# Editing a minibinder against a CopC domain-containing protein

The target is a CopC domain-containing protein from Rhodobacterales.

Target sequence: MKKIVTLILLAALPNFALAHSKATETTPADGTTVTIVPAEIGLNFSKDIRLTRIEMAHEEHGAVRLDLGDQARFAQKFKIPLPGNGAGTYVIEWRGLGEDGHAMQGAFTFTVE

Starting binder sequence: PLSYQEELREARRFARRHPEVMPIVALIAMLDWALNPGSISDEELVEDLREDAEEAYRDFLRHPERYSPEERAMVERLKRLLEQALEERRRRQ

Every structure here is predicted, and every binding outcome is inferred from those predictions rather than measured.

1. In the starting binder, our first baseline, Met22 rests on target Arg50 and Leu97, Ile28 meets target Gly101, and Asp48 forms a salt bridge with target Arg53. What does Met22→Asp + Ile28→Tyr + Asp48→Gln do? Result: The design is expected to reduce affinity, so the baseline stays. No reliable pose emerges, and the three effects cannot be separated.

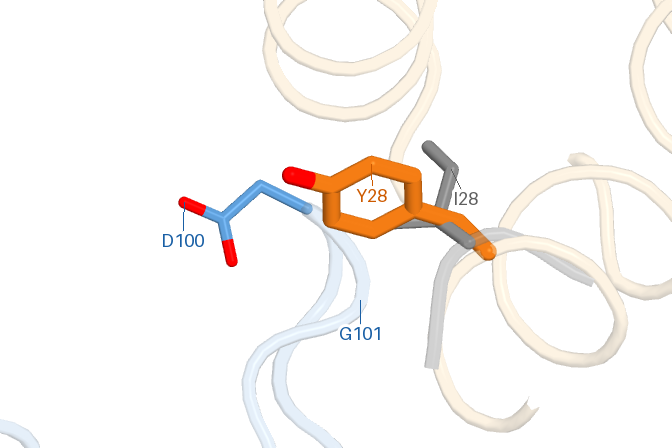
Ile28→Tyr, overlaid on the baseline pose near target Asp100 and Gly101, with the old side chain gray, the new one orange and target residues blue. Only one of the repeated predictions is pictured each time, with dashes for its possible hydrogen bonds; the text goes by what most predictions agree on, which may be fewer bonds.

2. Binder Leu45, on helix 3, lies against target Arg95. How does Leu45→Phe fare? Result: It is expected to enhance affinity greatly and joins the baseline. Phe45 keeps the contact and also reaches target Ala103, Met104 and Gln105. The broad ring probably covers these strands more fully than leucine can.

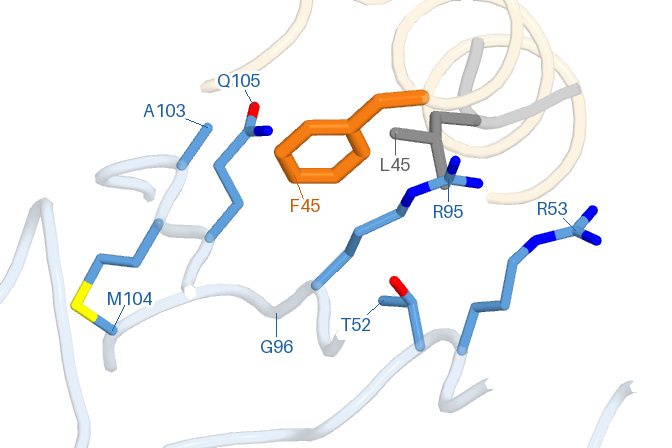
Leu45→Phe with target Arg95, Ala103, Met104 and Gln105.

3. On helix 1, binder Arg12 leans on target Asp100 and hydrogen-bonds to its backbone. What follows from Arg12→Asn? Result: The edit is expected to reduce affinity sharply and is dropped. The binder's placement becomes uncertain; asparagine may be too short to make the same bond.

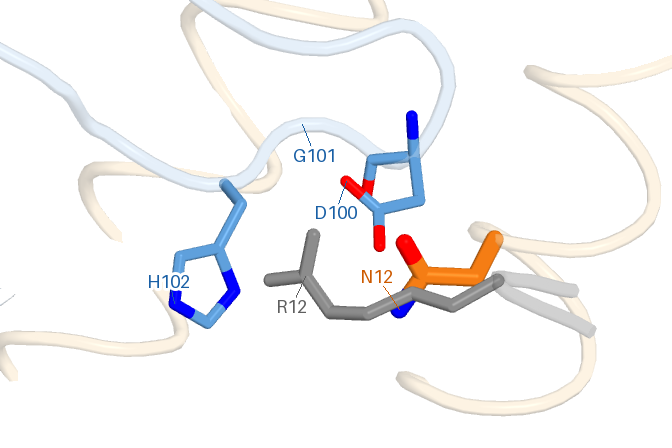
Arg12→Asn beside target Asp100, Gly101 and His102.

4. Binder Arg12 bonds to target Asp100, Ala29 grazes target Leu97 and Gly101, and Glu44 pairs with target Arg95 near the like-charged target Glu55. What about Arg12→Tyr + Ala29→Gln + Glu44→Phe? Result: These edits are expected to reduce affinity greatly, and none is kept. There is no dependable pose. Losing Arg12 could contribute, but this design does not isolate it.

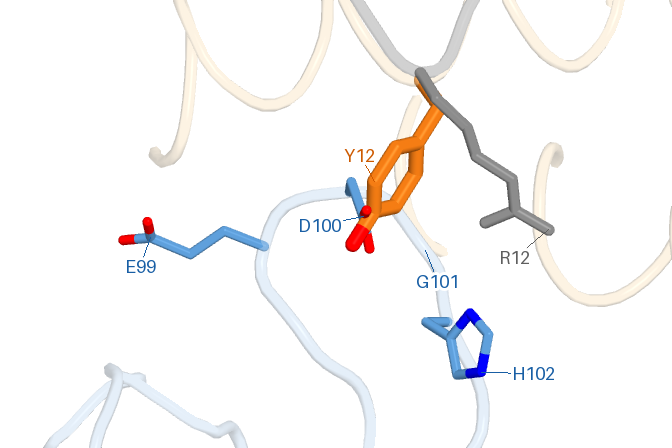
Arg12→Tyr, overlaid on the baseline pose near target Asp100 and His102.

5. Binder Ile40, in a loop, only brushes target Ala103 and Gln105. Does Ile40→Asn matter? Result: It is expected to reduce affinity strongly, so Ile40 stays. Asn40 makes no lasting target contact. The loss of such light contacts does not explain an effect this large.

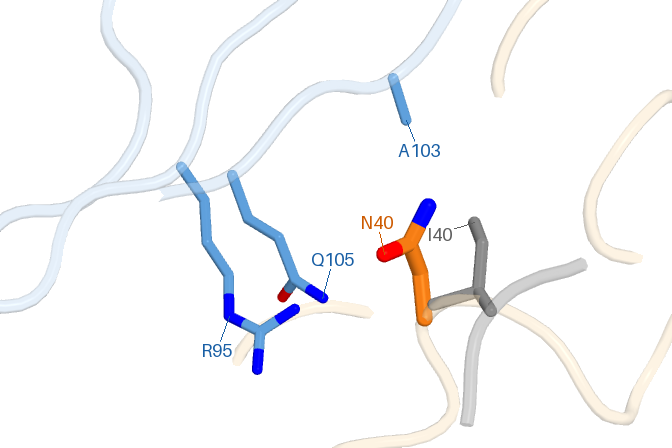
Ile40→Asn near target Arg95, Ala103 and Gln105.

6. On helix 2, binder Ile28 sits against target Asp100 and Gly101. How does Ile28→Met compare? Result: Methionine is expected to reduce affinity greatly and is set aside. It merely skims target Glu99, Asp100 and Gly101, while binder Glu20 loses contact with target Phe74. The stiffer, branched isoleucine may seat this helix better.

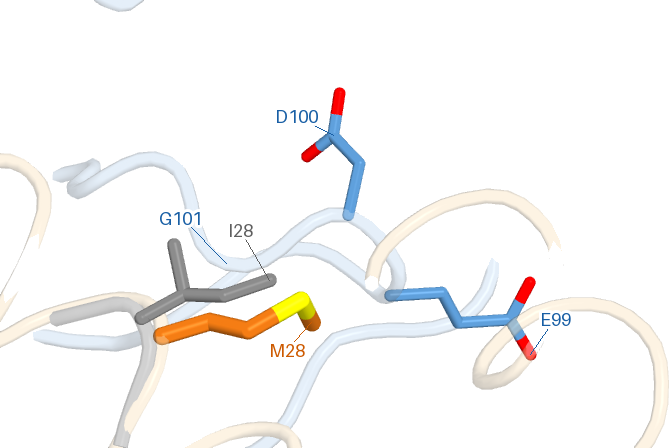
Ile28→Met with target Glu99, Asp100 and Gly101.

7. Binder Arg12 touches target Asp100 and bonds to its backbone. What happens with Arg12→Lys? Result: The edit is expected to reduce affinity, and arginine remains. Lys12 touches Asp100 without the hydrogen bond. Binder Pro19 and Ala29 gain packing with target Glu99 and Leu97 respectively, while binder Glu20 leaves target Phe74. Positive charge alone seems insufficient to replace arginine's guanidinium group.

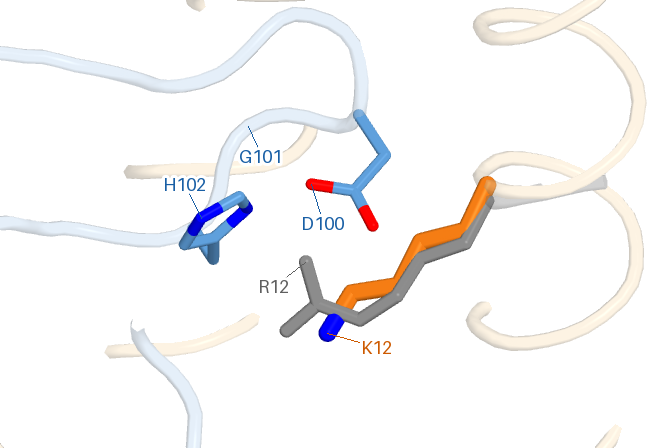
Arg12→Lys beside target Asp100, Gly101 and His102.

8. Binder loop residue Asp42 forms a salt bridge with target Arg95. Where does Asp42→Tyr lead? Result: It is expected to reduce affinity severely and is discarded. The complex cannot be placed reliably, but removing a charge partner for Arg95 is a plausible cause.

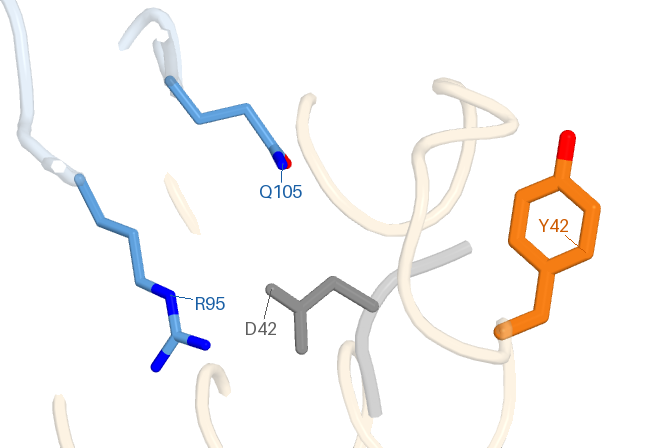
Asp42→Tyr, overlaid on the baseline pose near target Arg95 and Gln105.

9. Binder Glu20 meets target Phe74, Ala29 brushes target Leu97 and Gly101, and Phe45 covers target Arg95, Ala103, Met104 and Gln105. What comes of Glu20→Ile + Ala29→Leu + Phe45→Val? Result: The baseline stands, as this design is expected to reduce affinity greatly. It has no trustworthy pose. Design 2 makes the missing ring a suspect, though the other edits may share the blame.

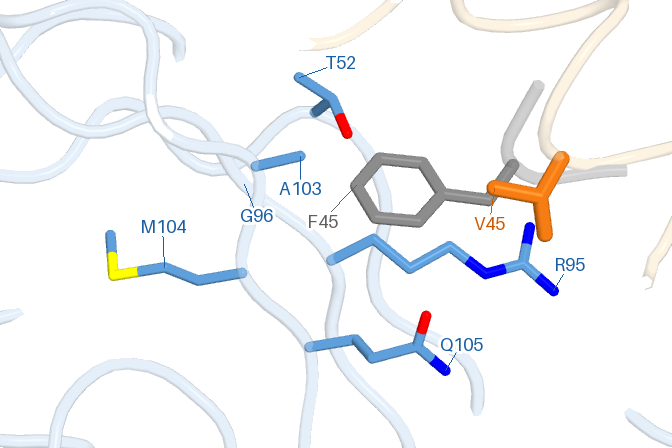
Phe45→Val, overlaid on the baseline pose near target Arg95, Ala103 and Met104.

10. On helix 3, binder Asp52 makes a salt bridge with target Arg50. What does Asp52→Leu do? Result: It is expected to enhance affinity and is carried forward. Leu52 lightly touches target Arg50, Thr52 and Leu97. Their nonpolar parts may suit leucine, whereas a charged group pays to shed water, a cost that a salt bridge does not always repay.

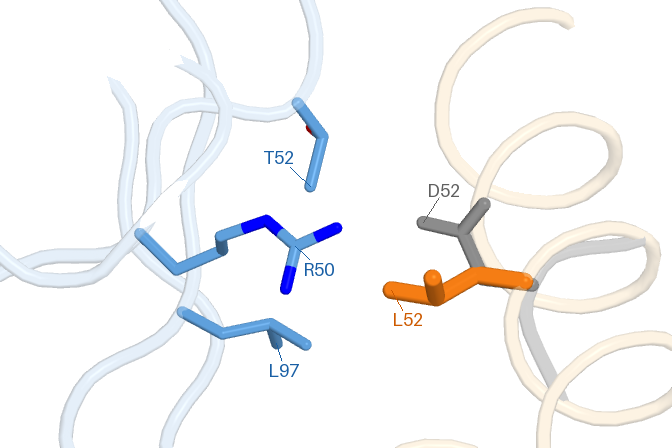
Asp52→Leu near target Arg50, Thr52 and Leu97, with the earlier binder overlaid on the new pose.

11. Binder loop residue Glu20 rests on target Phe74, close to the target's negative Asp48 and Glu99. Does Glu20→Asn shift the balance? Result: It is expected to leave affinity about the same and is not adopted. Asn20 keeps the Phe74 contact without the charge, suggesting that the repulsion costs little.

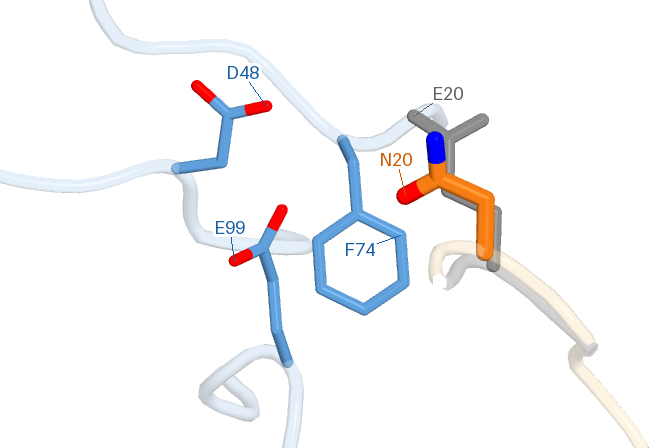
Glu20→Asn with target Asp48, Phe74 and Glu99.

12. Binder Glu20 touches target Phe74, Val25 meets target Phe74 and Leu97, and Leu49 also lies on Leu97. How does Glu20→Gly + Val25→Ser + Leu49→Thr fare? Result: The combination is expected to enhance affinity and becomes the baseline. Gly20 grazes target Phe74 and Glu99, Ser25 presses against both and hydrogen-bonds to Glu99's backbone, and Thr49 retains Leu97. Binder Ala29 and Glu44 settle against target Gly101 and Arg53 respectively, and binder Ser41 hydrogen-bonds to target Gln105. Smaller side chains may allow a closer fit, but no single edit can take the credit.

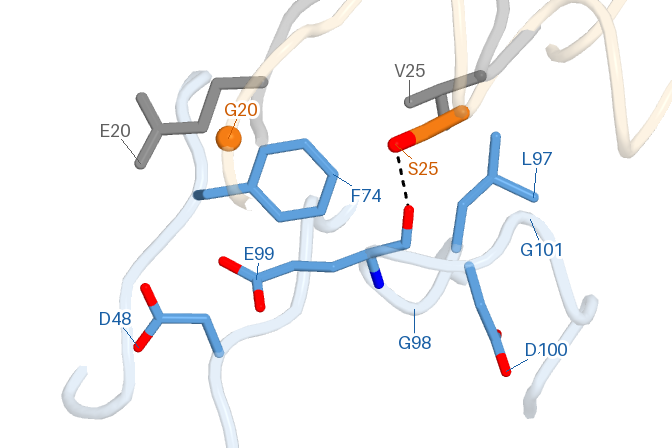
Val25→Ser + Glu20→Gly near target Phe74, Leu97 and Glu99.

13. On helix 1, binder Arg16 lies against target Asp100 in a salt bridge. What follows from Arg16→Met? Result: Affinity is expected to stay roughly level, so the baseline holds. Met16 still touches Asp100, although binder Ala15 no longer does. This salt bridge appears dispensable.

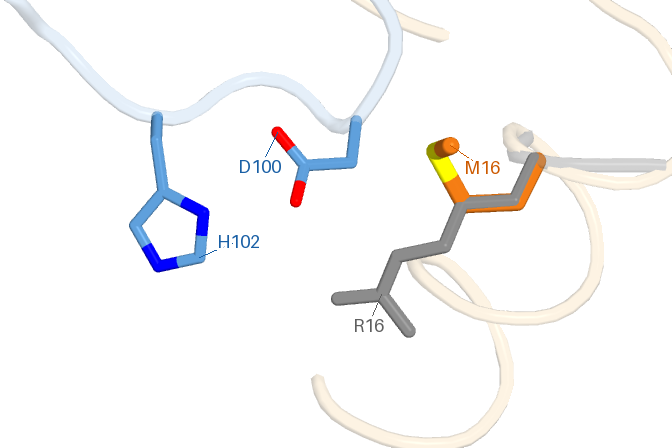
Arg16→Met beside target Asp100 and His102.

14. Binder Ala26 skims target Leu97, Glu44 pairs with target Arg53 and Arg95, and Phe45 covers target Arg95, Gly96, Ala103 and Met104. What about Ala26→Leu + Glu44→Tyr + Phe45→Gln? Result: The design is expected to reduce affinity greatly and is dropped. Leu26 still skims Leu97, Tyr44 rests on Arg53, and Gln45 touches Arg95 and hydrogen-bonds to Gly96's backbone. Among other shifts, binder Asp48 pairs with target Arg65 and binder Thr49 loses Leu97. The lost ring and Glu44 salt bridges may together outweigh the gains.

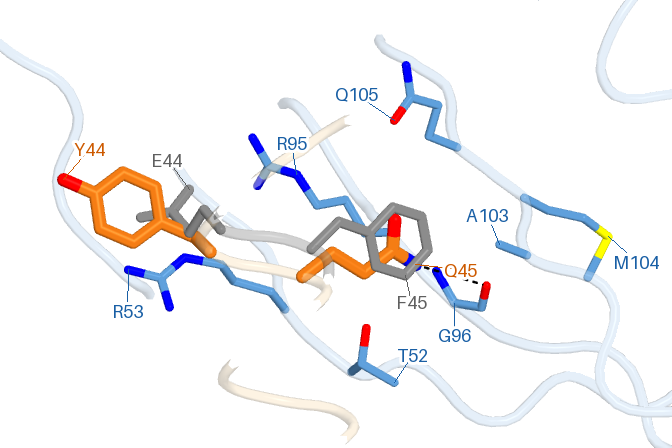
Phe45→Gln + Glu44→Tyr with target Arg53, Arg95, Gly96 and Met104.

15. Binder Leu52 now nestles against target Arg50. How does Leu52→Arg compare? Result: Arginine is expected to reduce affinity, so leucine stays. Arg52 contacts target Thr52 instead; binder Asp48 gains a salt bridge with target Arg95, and binder Phe45 loses target Gly96. As with aspartate, a charge seems less suitable here than a nonpolar group.

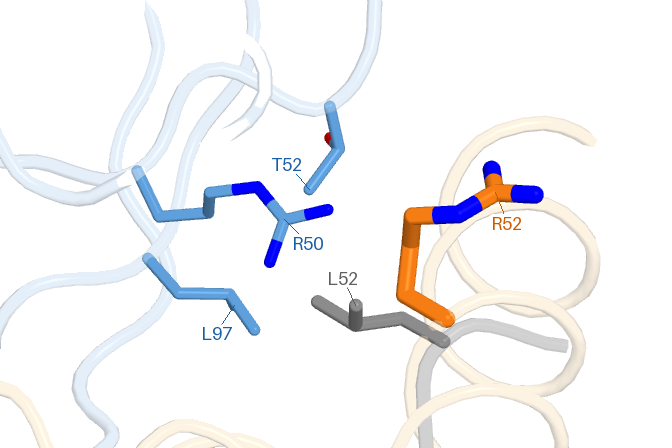
Leu52→Arg near target Arg50, Thr52 and Leu97.

16. Binder Gly20 makes glancing contact with target Phe74 and Glu99. What happens with Gly20→Asn? Result: The edit is expected to leave affinity essentially unchanged, and glycine remains. Asn20 rests on Phe74. Together with design 11, this suggests a tolerant position.

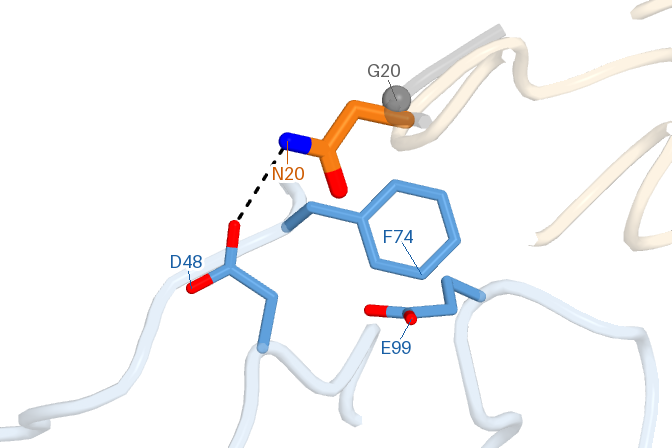
Gly20→Asn with target Asp48, Phe74 and Glu99.

17. Binder Arg16 pairs with target Asp100, Ile28 meets target Asp100 and Gly101, and Ala29 touches target Leu97 and Gly101. Where does Arg16→Ala + Ile28→Met + Ala29→Met lead? Result: It is expected to reduce affinity and is not kept. Both methionines preserve those contacts, and Met29 adds target Ala103. However, binder Ala16 and Ala15 lose Asp100, and binder Thr49 loses Leu97. Design 6 casts suspicion on Met28, but the cause is not isolated.

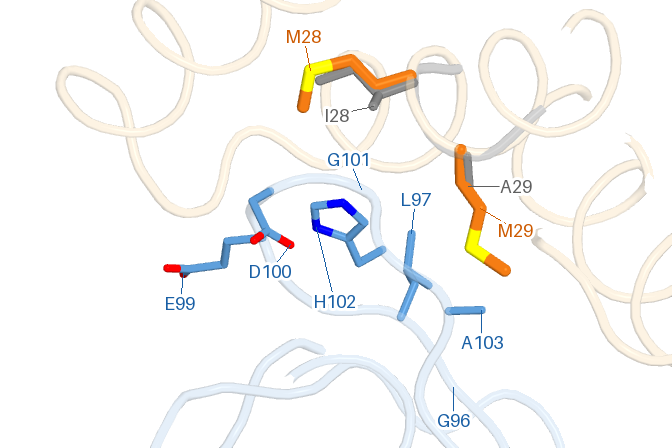
Ala29→Met + Ile28→Met near target Leu97, Asp100, Gly101 and Ala103.

18. Binder Ser25 touches target Phe74 and Glu99, bonding to the latter's backbone. What does Ser25→Phe do? Result: Affinity is expected to remain similar, and serine is retained. Phe25 lies against target Arg50, Phe74 and Leu97, while binder Met22 loses Phe74 and binder Ile28 loses target Asp100. The ring's packing may offset these losses and the missing hydrogen bond.

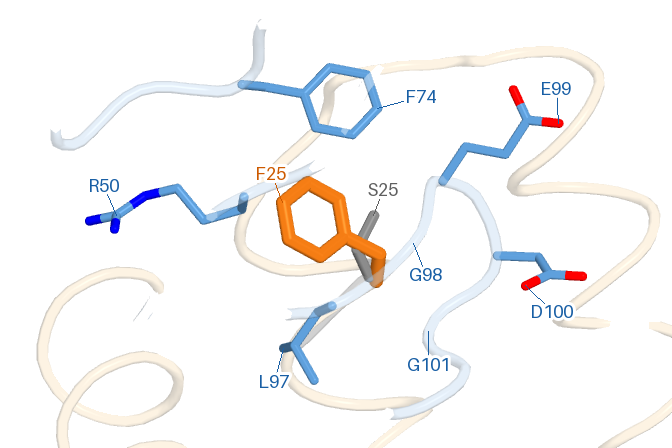
Ser25→Phe with target Arg50, Phe74, Leu97 and Glu99.

The best overall is design 12, which is expected to enhance affinity greatly over the start. It carries Glu20→Gly + Val25→Ser + Leu45→Phe + Leu49→Thr + Asp52→Leu, and its interface is predicted with confidence.

Final binder sequence: PLSYQEELREARRFARRHPGVMPISALIAMLDWALNPGSISDEEFVEDTRELAEEAYRDFLRHPERYSPEERAMVERLKRLLEQALEERRRRQ

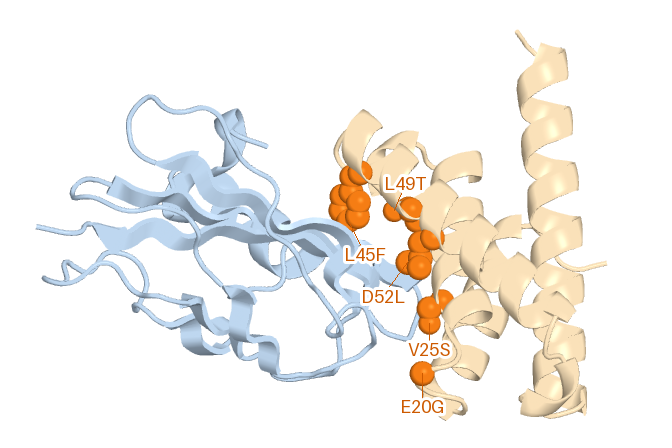
The final complex, with the target pale blue, the binder pale orange and side chains that differ from the start as orange spheres.

The predictions favor a binder that holds two parts of this target. Around target Asp100 and Gly101, they prefer arginine at binder position 12 for its backbone hydrogen bond, and branched isoleucine at 28. Along the target's strands, they prefer aromatic phenylalanine at 45 and nonpolar leucine at 52. Binder Asp42, Glu44 and Asp48 supply acids for target Arg95 and Arg53, though only Asp42 is tested alone. Binder Ile40 is also favored, for reasons its contacts do not reveal.

Binder positions 16, 20 and 25 allow some variety. The predictions advise against replacing the binder's Arg12, even with lysine, and against methionine at 28, asparagine at 40, tyrosine at 42, a charge at 52 or giving up the ring at 45.